# Nanobody design against a Rhodobacterales TNase-like domain-containing protein

Target sequence: MNWRGHAEIKPDSGVGSRETDGRVTHVRDGDTIEVGGRAIRLAALDCAETGTVAGDSATRRMKSLVGGKRVTCSLSGERSYDRWLGSCRLAGGRDIANILLGEGLCTRWR

Starting nanobody (both chains numbered sequentially): QVKLQESGGGLVQPGESLTLSCAVSVRTLSNYLMGWYRQAPGKQREMVASIFSPRRINYLDSVKGRFTVSRDNTKNTVKLQMNSLKPEDTAIYYCNAKYFTSGGIDDYWGQGTQVTVSS

A model of the two together, with the target as the first chain:
Amino acid sequence: MNWRGHAEIKPDSGVGSRETDGRVTHVRDGDTIEVGGRAIRLAALDCAETGTVAGDSATRRMKSLVGGKRVTCSLSGERSYDRWLGSCRLAGGRDIANILLGEGLCTRWR
Amino acid sequence: QVKLQESGGGLVQPGESLTLSCAVSVRTLSNYLMGWYRQAPGKQREMVASIFSPRRINYLDSVKGRFTVSRDNTKNTVKLQMNSLKPEDTAIYYCNAKYFTSGGIDDYWGQGTQVTVSS
């Protein structure tokens, strides 16, 4: 829970991830959020695409859950297009992906 | 107000099957995430299955391969087919409907139906 993250992701010489804190500045869809302007794909989630009822519902839920709030993210150092792969948790320590999975709104990515 | 009515519970032997049904009083069922939850005495309520669409279905790990959730958006019904029932499946089963708004979740519950699996 220490706030000492960096905006830029830098993999180390081995395998590792980096924790970083930031404010959620945008919610792209149910499994992609922007933290400090950086797009993060929540690797555990598979949510329906926007433009479907399920996908729009997932987007609305993510907005209400994290919109404008500070989150702590562990980033893998991998990128997918313009997104960094990772996981994020709320201030209380709850993993954001696990909340949507527990609600049944999205499925776990395999 | 959204109303949910469960039916199909009962007493069965291990290995037997039951089908639970939920009648839902809504105009457009496809707008809702539908789910089945269960609660055994002294335990927390847990999600058993959820369905938004045929490609958006979740199951509790311990029921995968035994339980099948389905929905009929024309008849406004949701079903839970429960096969190979075990004593640990004994619980009150609740139908749940969630509607996601910009401000939160509208969450609706049925009254529950008892499923008892005895040896």

All structures and binding changes here are computational predictions, not laboratory measurements.

## CDR2 and CDR1 at the target's loops

With R56D, the modelled complex seems far more loosely bound. In the parent, CDR2's Arg56 forms a salt bridge with target Asp46, hydrogen-bonds to its backbone and rests against Cys47 and Ala48. The variant has no reliable placement, plausibly because aspartate sets one negative charge against another.

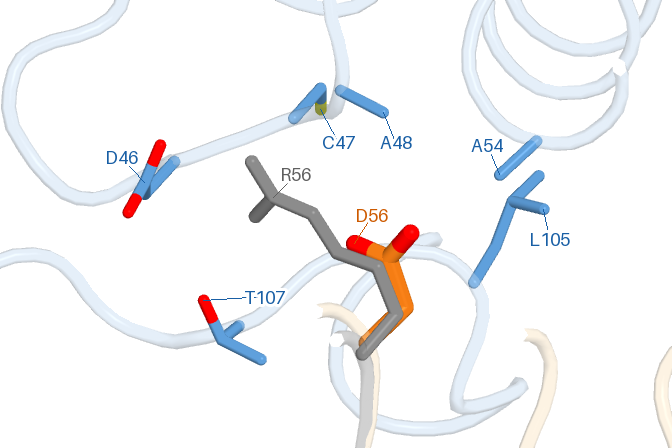
R56D overlaid on the parent's pose near Asp46, Cys47 and Ala48, with the old side chain gray, the new one orange and target residues blue. Here and below, any dashes link polar atoms that lie close in one sampled model; the text follows the consensus of the predictions, so the two can differ.

The L33N change seems to hurt predicted binding badly. Leu33 in CDR1 lies against target Gly104 and Leu105, and with asparagine the model cannot settle on a complex. A polar amide is probably a poor cover for this nonpolar patch.

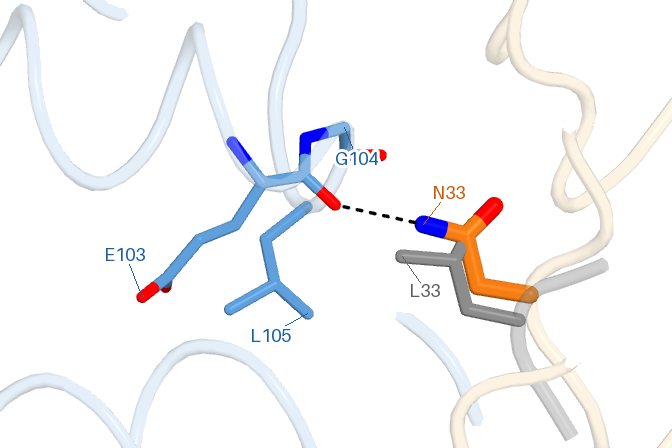
L33N beside target Glu103, Gly104 and Leu105.

## CDR3 along the Arg60 helix

The model's output for S102E is improved binding. Ser102 in CDR3 only grazes target Arg60 and Ser64, whereas glutamate lies against Arg60. Its length and opposite charge may both suit the arginine, although no salt bridge appears. This variant becomes the parent.

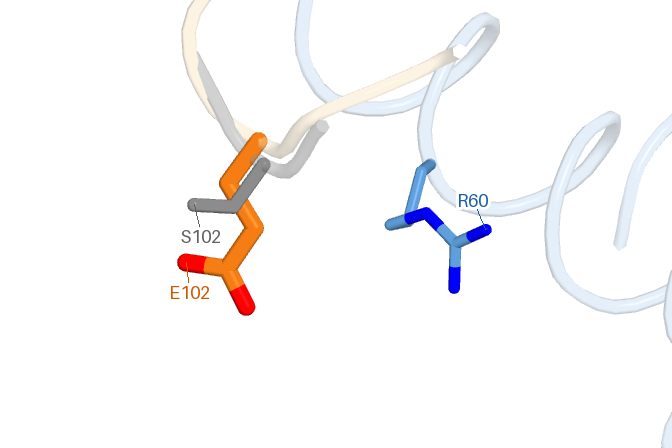
S102E beside target Arg60.

Modelling suggests that with R56I/F100K the binder loses much of its affinity. The Arg56 salt bridge goes, as does the CDR3 ring of Phe100, which contacts target Ser57, Arg61 and Leu105 while its backbone hydrogen-bonds to Arg60. Lysine could be repelled by those arginines, but the pose is uncertain and neither mutation is isolated.

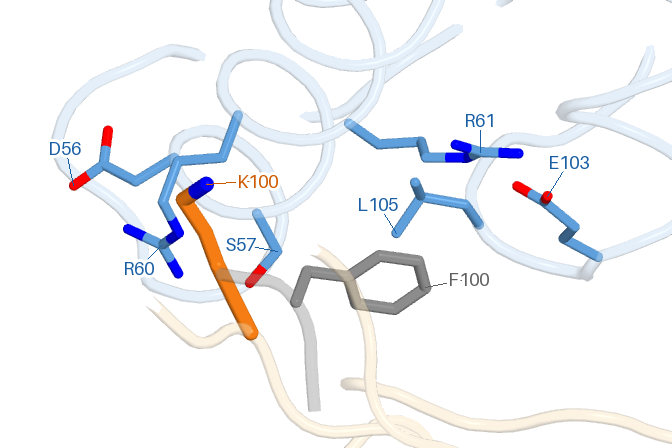
F100K overlaid on the parent's pose near target Ser57, Arg60, Arg61 and Leu105.

The predicted outcome of G104Y is a large loss of binding. The binder's Gly104, in CDR3, only brushes target Ser64, and the tyrosine variant finds no dependable pose. So faint a contact explains little, though the loop may need glycine's flexibility or small size.

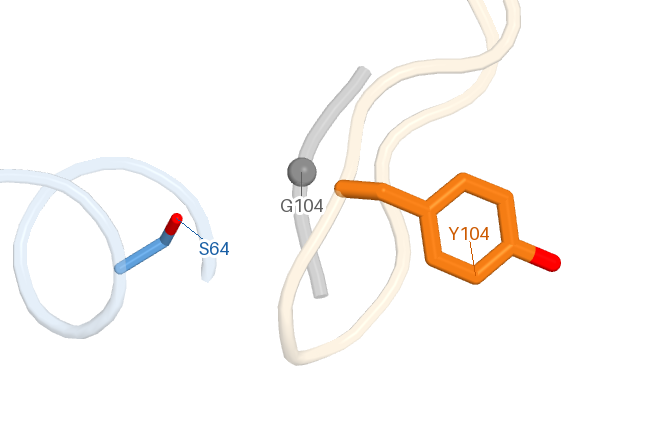
G104Y beside target Ser64.

With F100G, the complex is predicted to be much more loosely bound. Glycine removes the ring that spans target Ser57, Arg61 and Leu105, and the docking becomes uncertain. Since glycine keeps a backbone able to bond with Arg60, the side chain itself appears to matter.

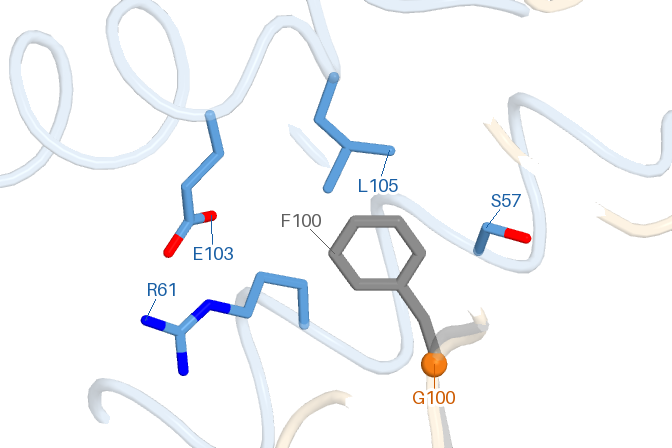
F100G overlaid on the parent's pose near target Ser57, Arg61 and Leu105.

## Around Leu105 and its neighbours

The F52N change seems to do serious harm to modelled binding. Phe52 in CDR2 covers target Val53, Ala54 and Ser57 on the helix, together with Leu105 on the adjoining loop. Asparagine yields no trustworthy complex, probably being too small and polar for this largely hydrophobic surface.

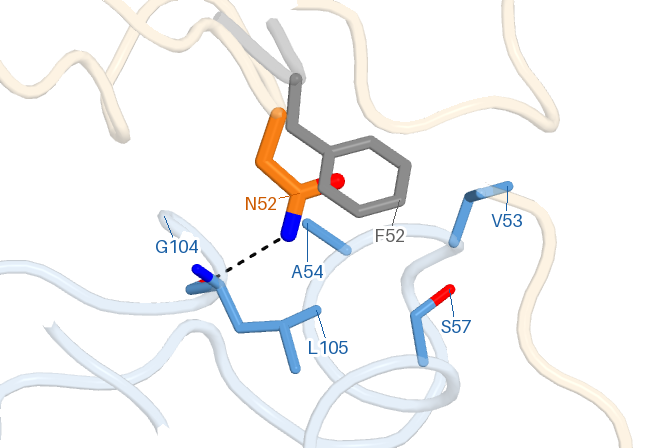
F52N beside target Val53, Ala54, Ser57 and Leu105.

For D106E, the model reports essentially unaltered binding. Neither acid at this CDR3 position keeps a steady contact with the target, so the extra methylene has little to act on. The parent keeps Asp106.

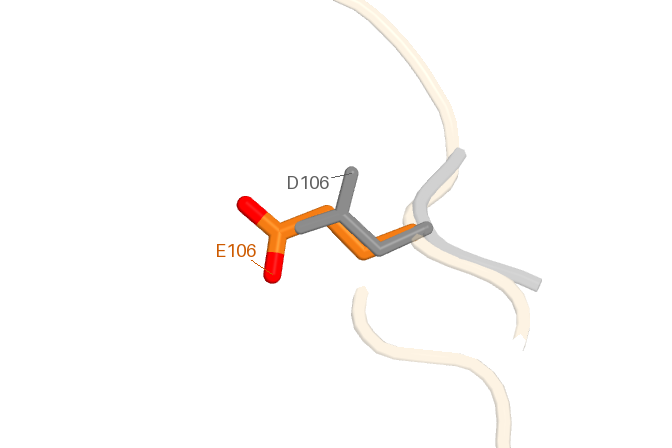
D106E, with no target residue near enough to draw.

Modelling suggests that the binder's affinity falls sharply upon K98R/F100S. In the parent's CDR3, Lys98 just reaches target Glu103 and Phe100 supplies its ring contacts. The variant cannot be placed with confidence. Loss of the ring is the likelier cause, given F100G, but K98R is not tested alone.

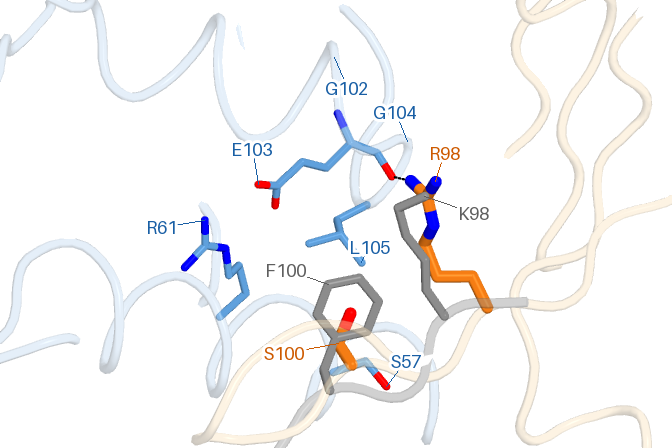
K98R/F100S near target Ser57, Arg61, Glu103 and Leu105.

The computed outcome of N58Y is a loss of binding. Asn58 in CDR2 hydrogen-bonds to the backbone of target Gly104 and Cys106 and touches Thr107. Tyrosine holds no steady contact, and the bond from binder Ser50 to target Gly104 also disappears. A compact amide seems to fit this exposed backbone better than a bulky ring.

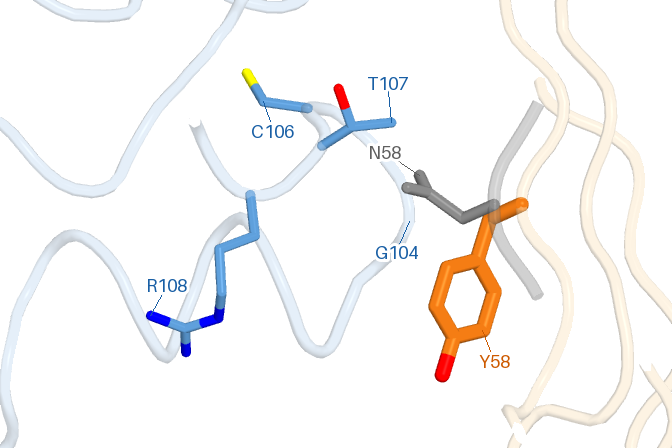
N58Y beside target Gly104, Cys106 and Thr107.

With F100W/T101Q, the predicted complex seems far less tightly bound. Phe100 is well seated in the parent, while Thr101 merely skims target Arg60, and the variant has no settled pose. Tryptophan may be too large, or glutamine may disturb CDR3; this round cannot tell which.

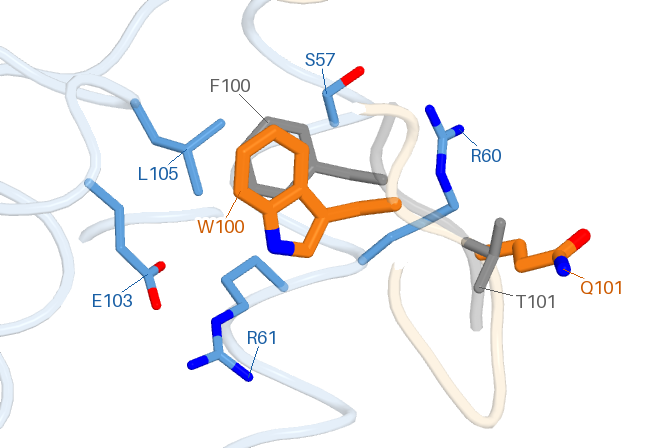
F100W/T101Q near target Ser57, Arg60, Arg61 and Leu105.

## CDR2 between Asp46 and Cys106

The F52G/R56K change seems to hurt greatly in the model, leaving no credible pose. Lysine keeps the charge that faces target Asp46, but glycine strips the ring from Val53, Ala54, Ser57 and Leu105. F52N makes the missing ring a reasonable suspect, without clearing the lysine.

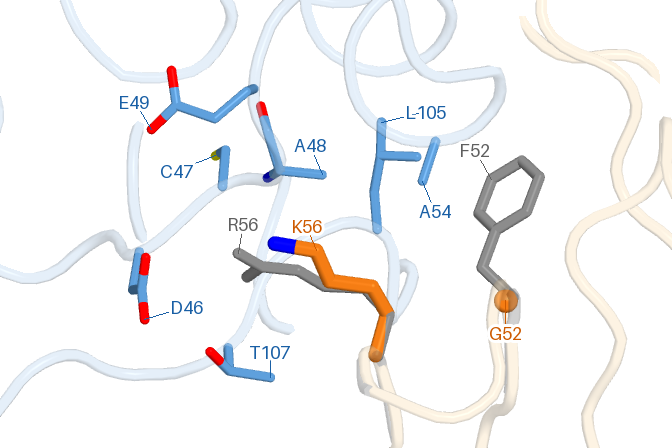
F52G/R56K overlaid on the parent's pose near target Asp46, Ala48, Ala54 and Leu105.

The model's output for R56V/T101G is better binding. Valine gives up arginine's contacts with target Asp46, Cys47 and Ala48 and settles against Cys106, while Gly101 grazes Arg60 much as threonine does. Target Gly104 loses its contact with framework Met47 and its hydrogen bonds to Ser50 and Asn58.

With so much lost, the contacts do not readily explain the gain. Valine's nonpolar contact or a more flexible CDR3 could contribute, but neither mutation can take the credit alone. The Asp46 salt bridge is evidently dispensable in this setting, and both mutations enter the parent.

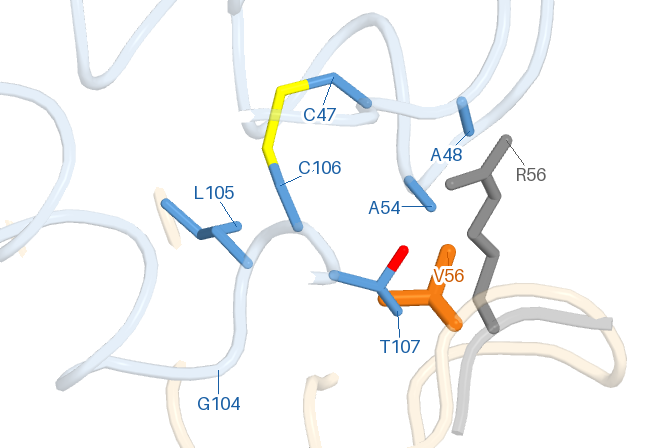
R56V among target Cys47, Ala48, Leu105 and Cys106.

Modelling suggests that the binder loses affinity with F52W/I105E. Tryptophan keeps Phe52's contacts and adds a hydrogen bond to the backbone of target Leu105. In CDR3, Glu105 lies against target Arg61 as isoleucine does and adds a salt bridge. Asn58 regains its bond to target Gly104, while Val56 leaves Cys106. The new bonds may not repay the cost of fitting a larger ring or partly burying a charge, and the two effects cannot be separated.

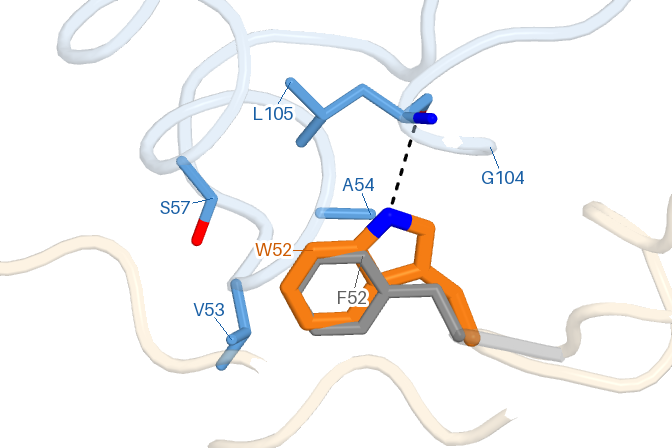
F52W beside target Val53, Ala54, Ser57 and Leu105.

The expected outcome of V56M/N58R is a large loss of binding. Position 56 moves from target Cys106 to Ala54 and Leu105. Arg58 abandons asparagine's bond to the Cys106 backbone and its contact with Thr107, bonding instead to the backbone of Leu101 and Gly102 and touching Gly104. Together, the longer side chains appear to loosen CDR2's hold on the Cys106 end of the loop.

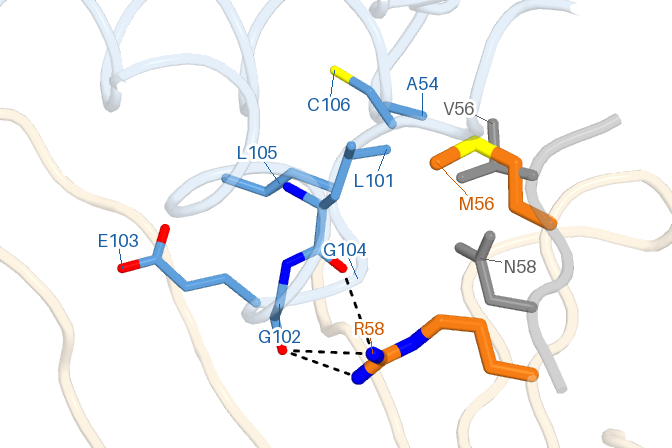
V56M/N58R near target Ala54, Leu101, Gly102, Leu105 and Cys106.

## The aromatic sites beside Ser57

With F52L/F100K, the modelled complex seems much more weakly held, and its pose is unreliable. Both rings flanking target Ser57 and Leu105 go, including that of Phe100, which in this parent also touches Glu103. Leucine offers less surface and lysine brings positive charge near Arg61, so either could be responsible.

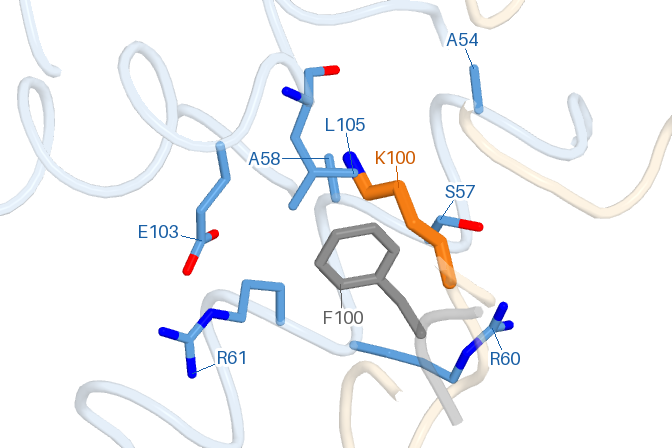
F100K overlaid on the parent's pose near target Ser57, Arg60, Arg61, Glu103 and Leu105.

The F100Y change seems to help predicted binding. Tyrosine retains the contacts with target Ser57, Arg61 and Leu105 and the backbone bond to Arg60, and it now hydrogen-bonds to Glu103. The hydroxyl probably adds a polar partner without sacrificing the ring's fit. This mutation is kept.

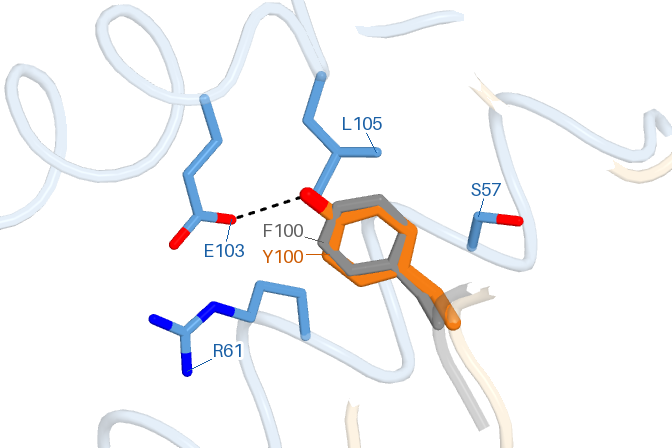
F100Y beside target Ser57, Arg61, Glu103 and Leu105.

## What the target wants

The best design carries R56V/F100Y/T101G/S102E. It is predicted to bind far better than the start, with a confidently modelled interface in which Met47 again touches target Gly104.

Final nanobody: QVKLQESGGGLVQPGESLTLSCAVSVRTLSNYLMGWYRQAPGKQREMVASIFSPRVINYLDSVKGRFTVSRDNTKNTVKLQMNSLKPEDTAIYYCNAKYYGEGGIDDYWGQGTQVTVSS

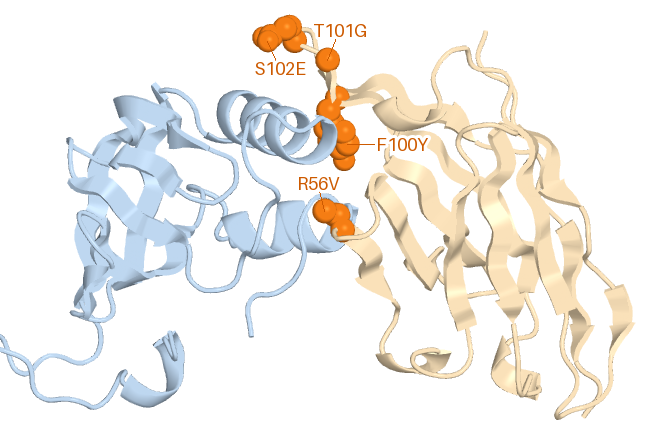
The whole final complex, with the target pale blue, the binder pale orange and side chains that differ from the start as orange spheres.

The predictions favor nonpolar cover around target Leu105, supplied by the binder's Leu33, Phe52 and a six-membered aromatic ring at position 100. Tyrosine does best there, reaching target Glu103. Along the helix, they favor the binder's Glu102 against Arg60 and retain Ile105 against Arg61. On the target's loop, they favor the binder's Asn58 for bonding to the Cys106 backbone, with a small hydrophobic Val56 nearby, whose benefit is seen only together with Gly101.

They argue against asparagine at binder positions 33 and 52, aspartate at 56, long or bulky residues at 58, removal of the ring at 100 and tyrosine in place of the binder's Gly104. Extra hydrogen bonds or salt bridges do not ensure a predicted gain, so the safest additions appear to be those that leave the existing fit intact.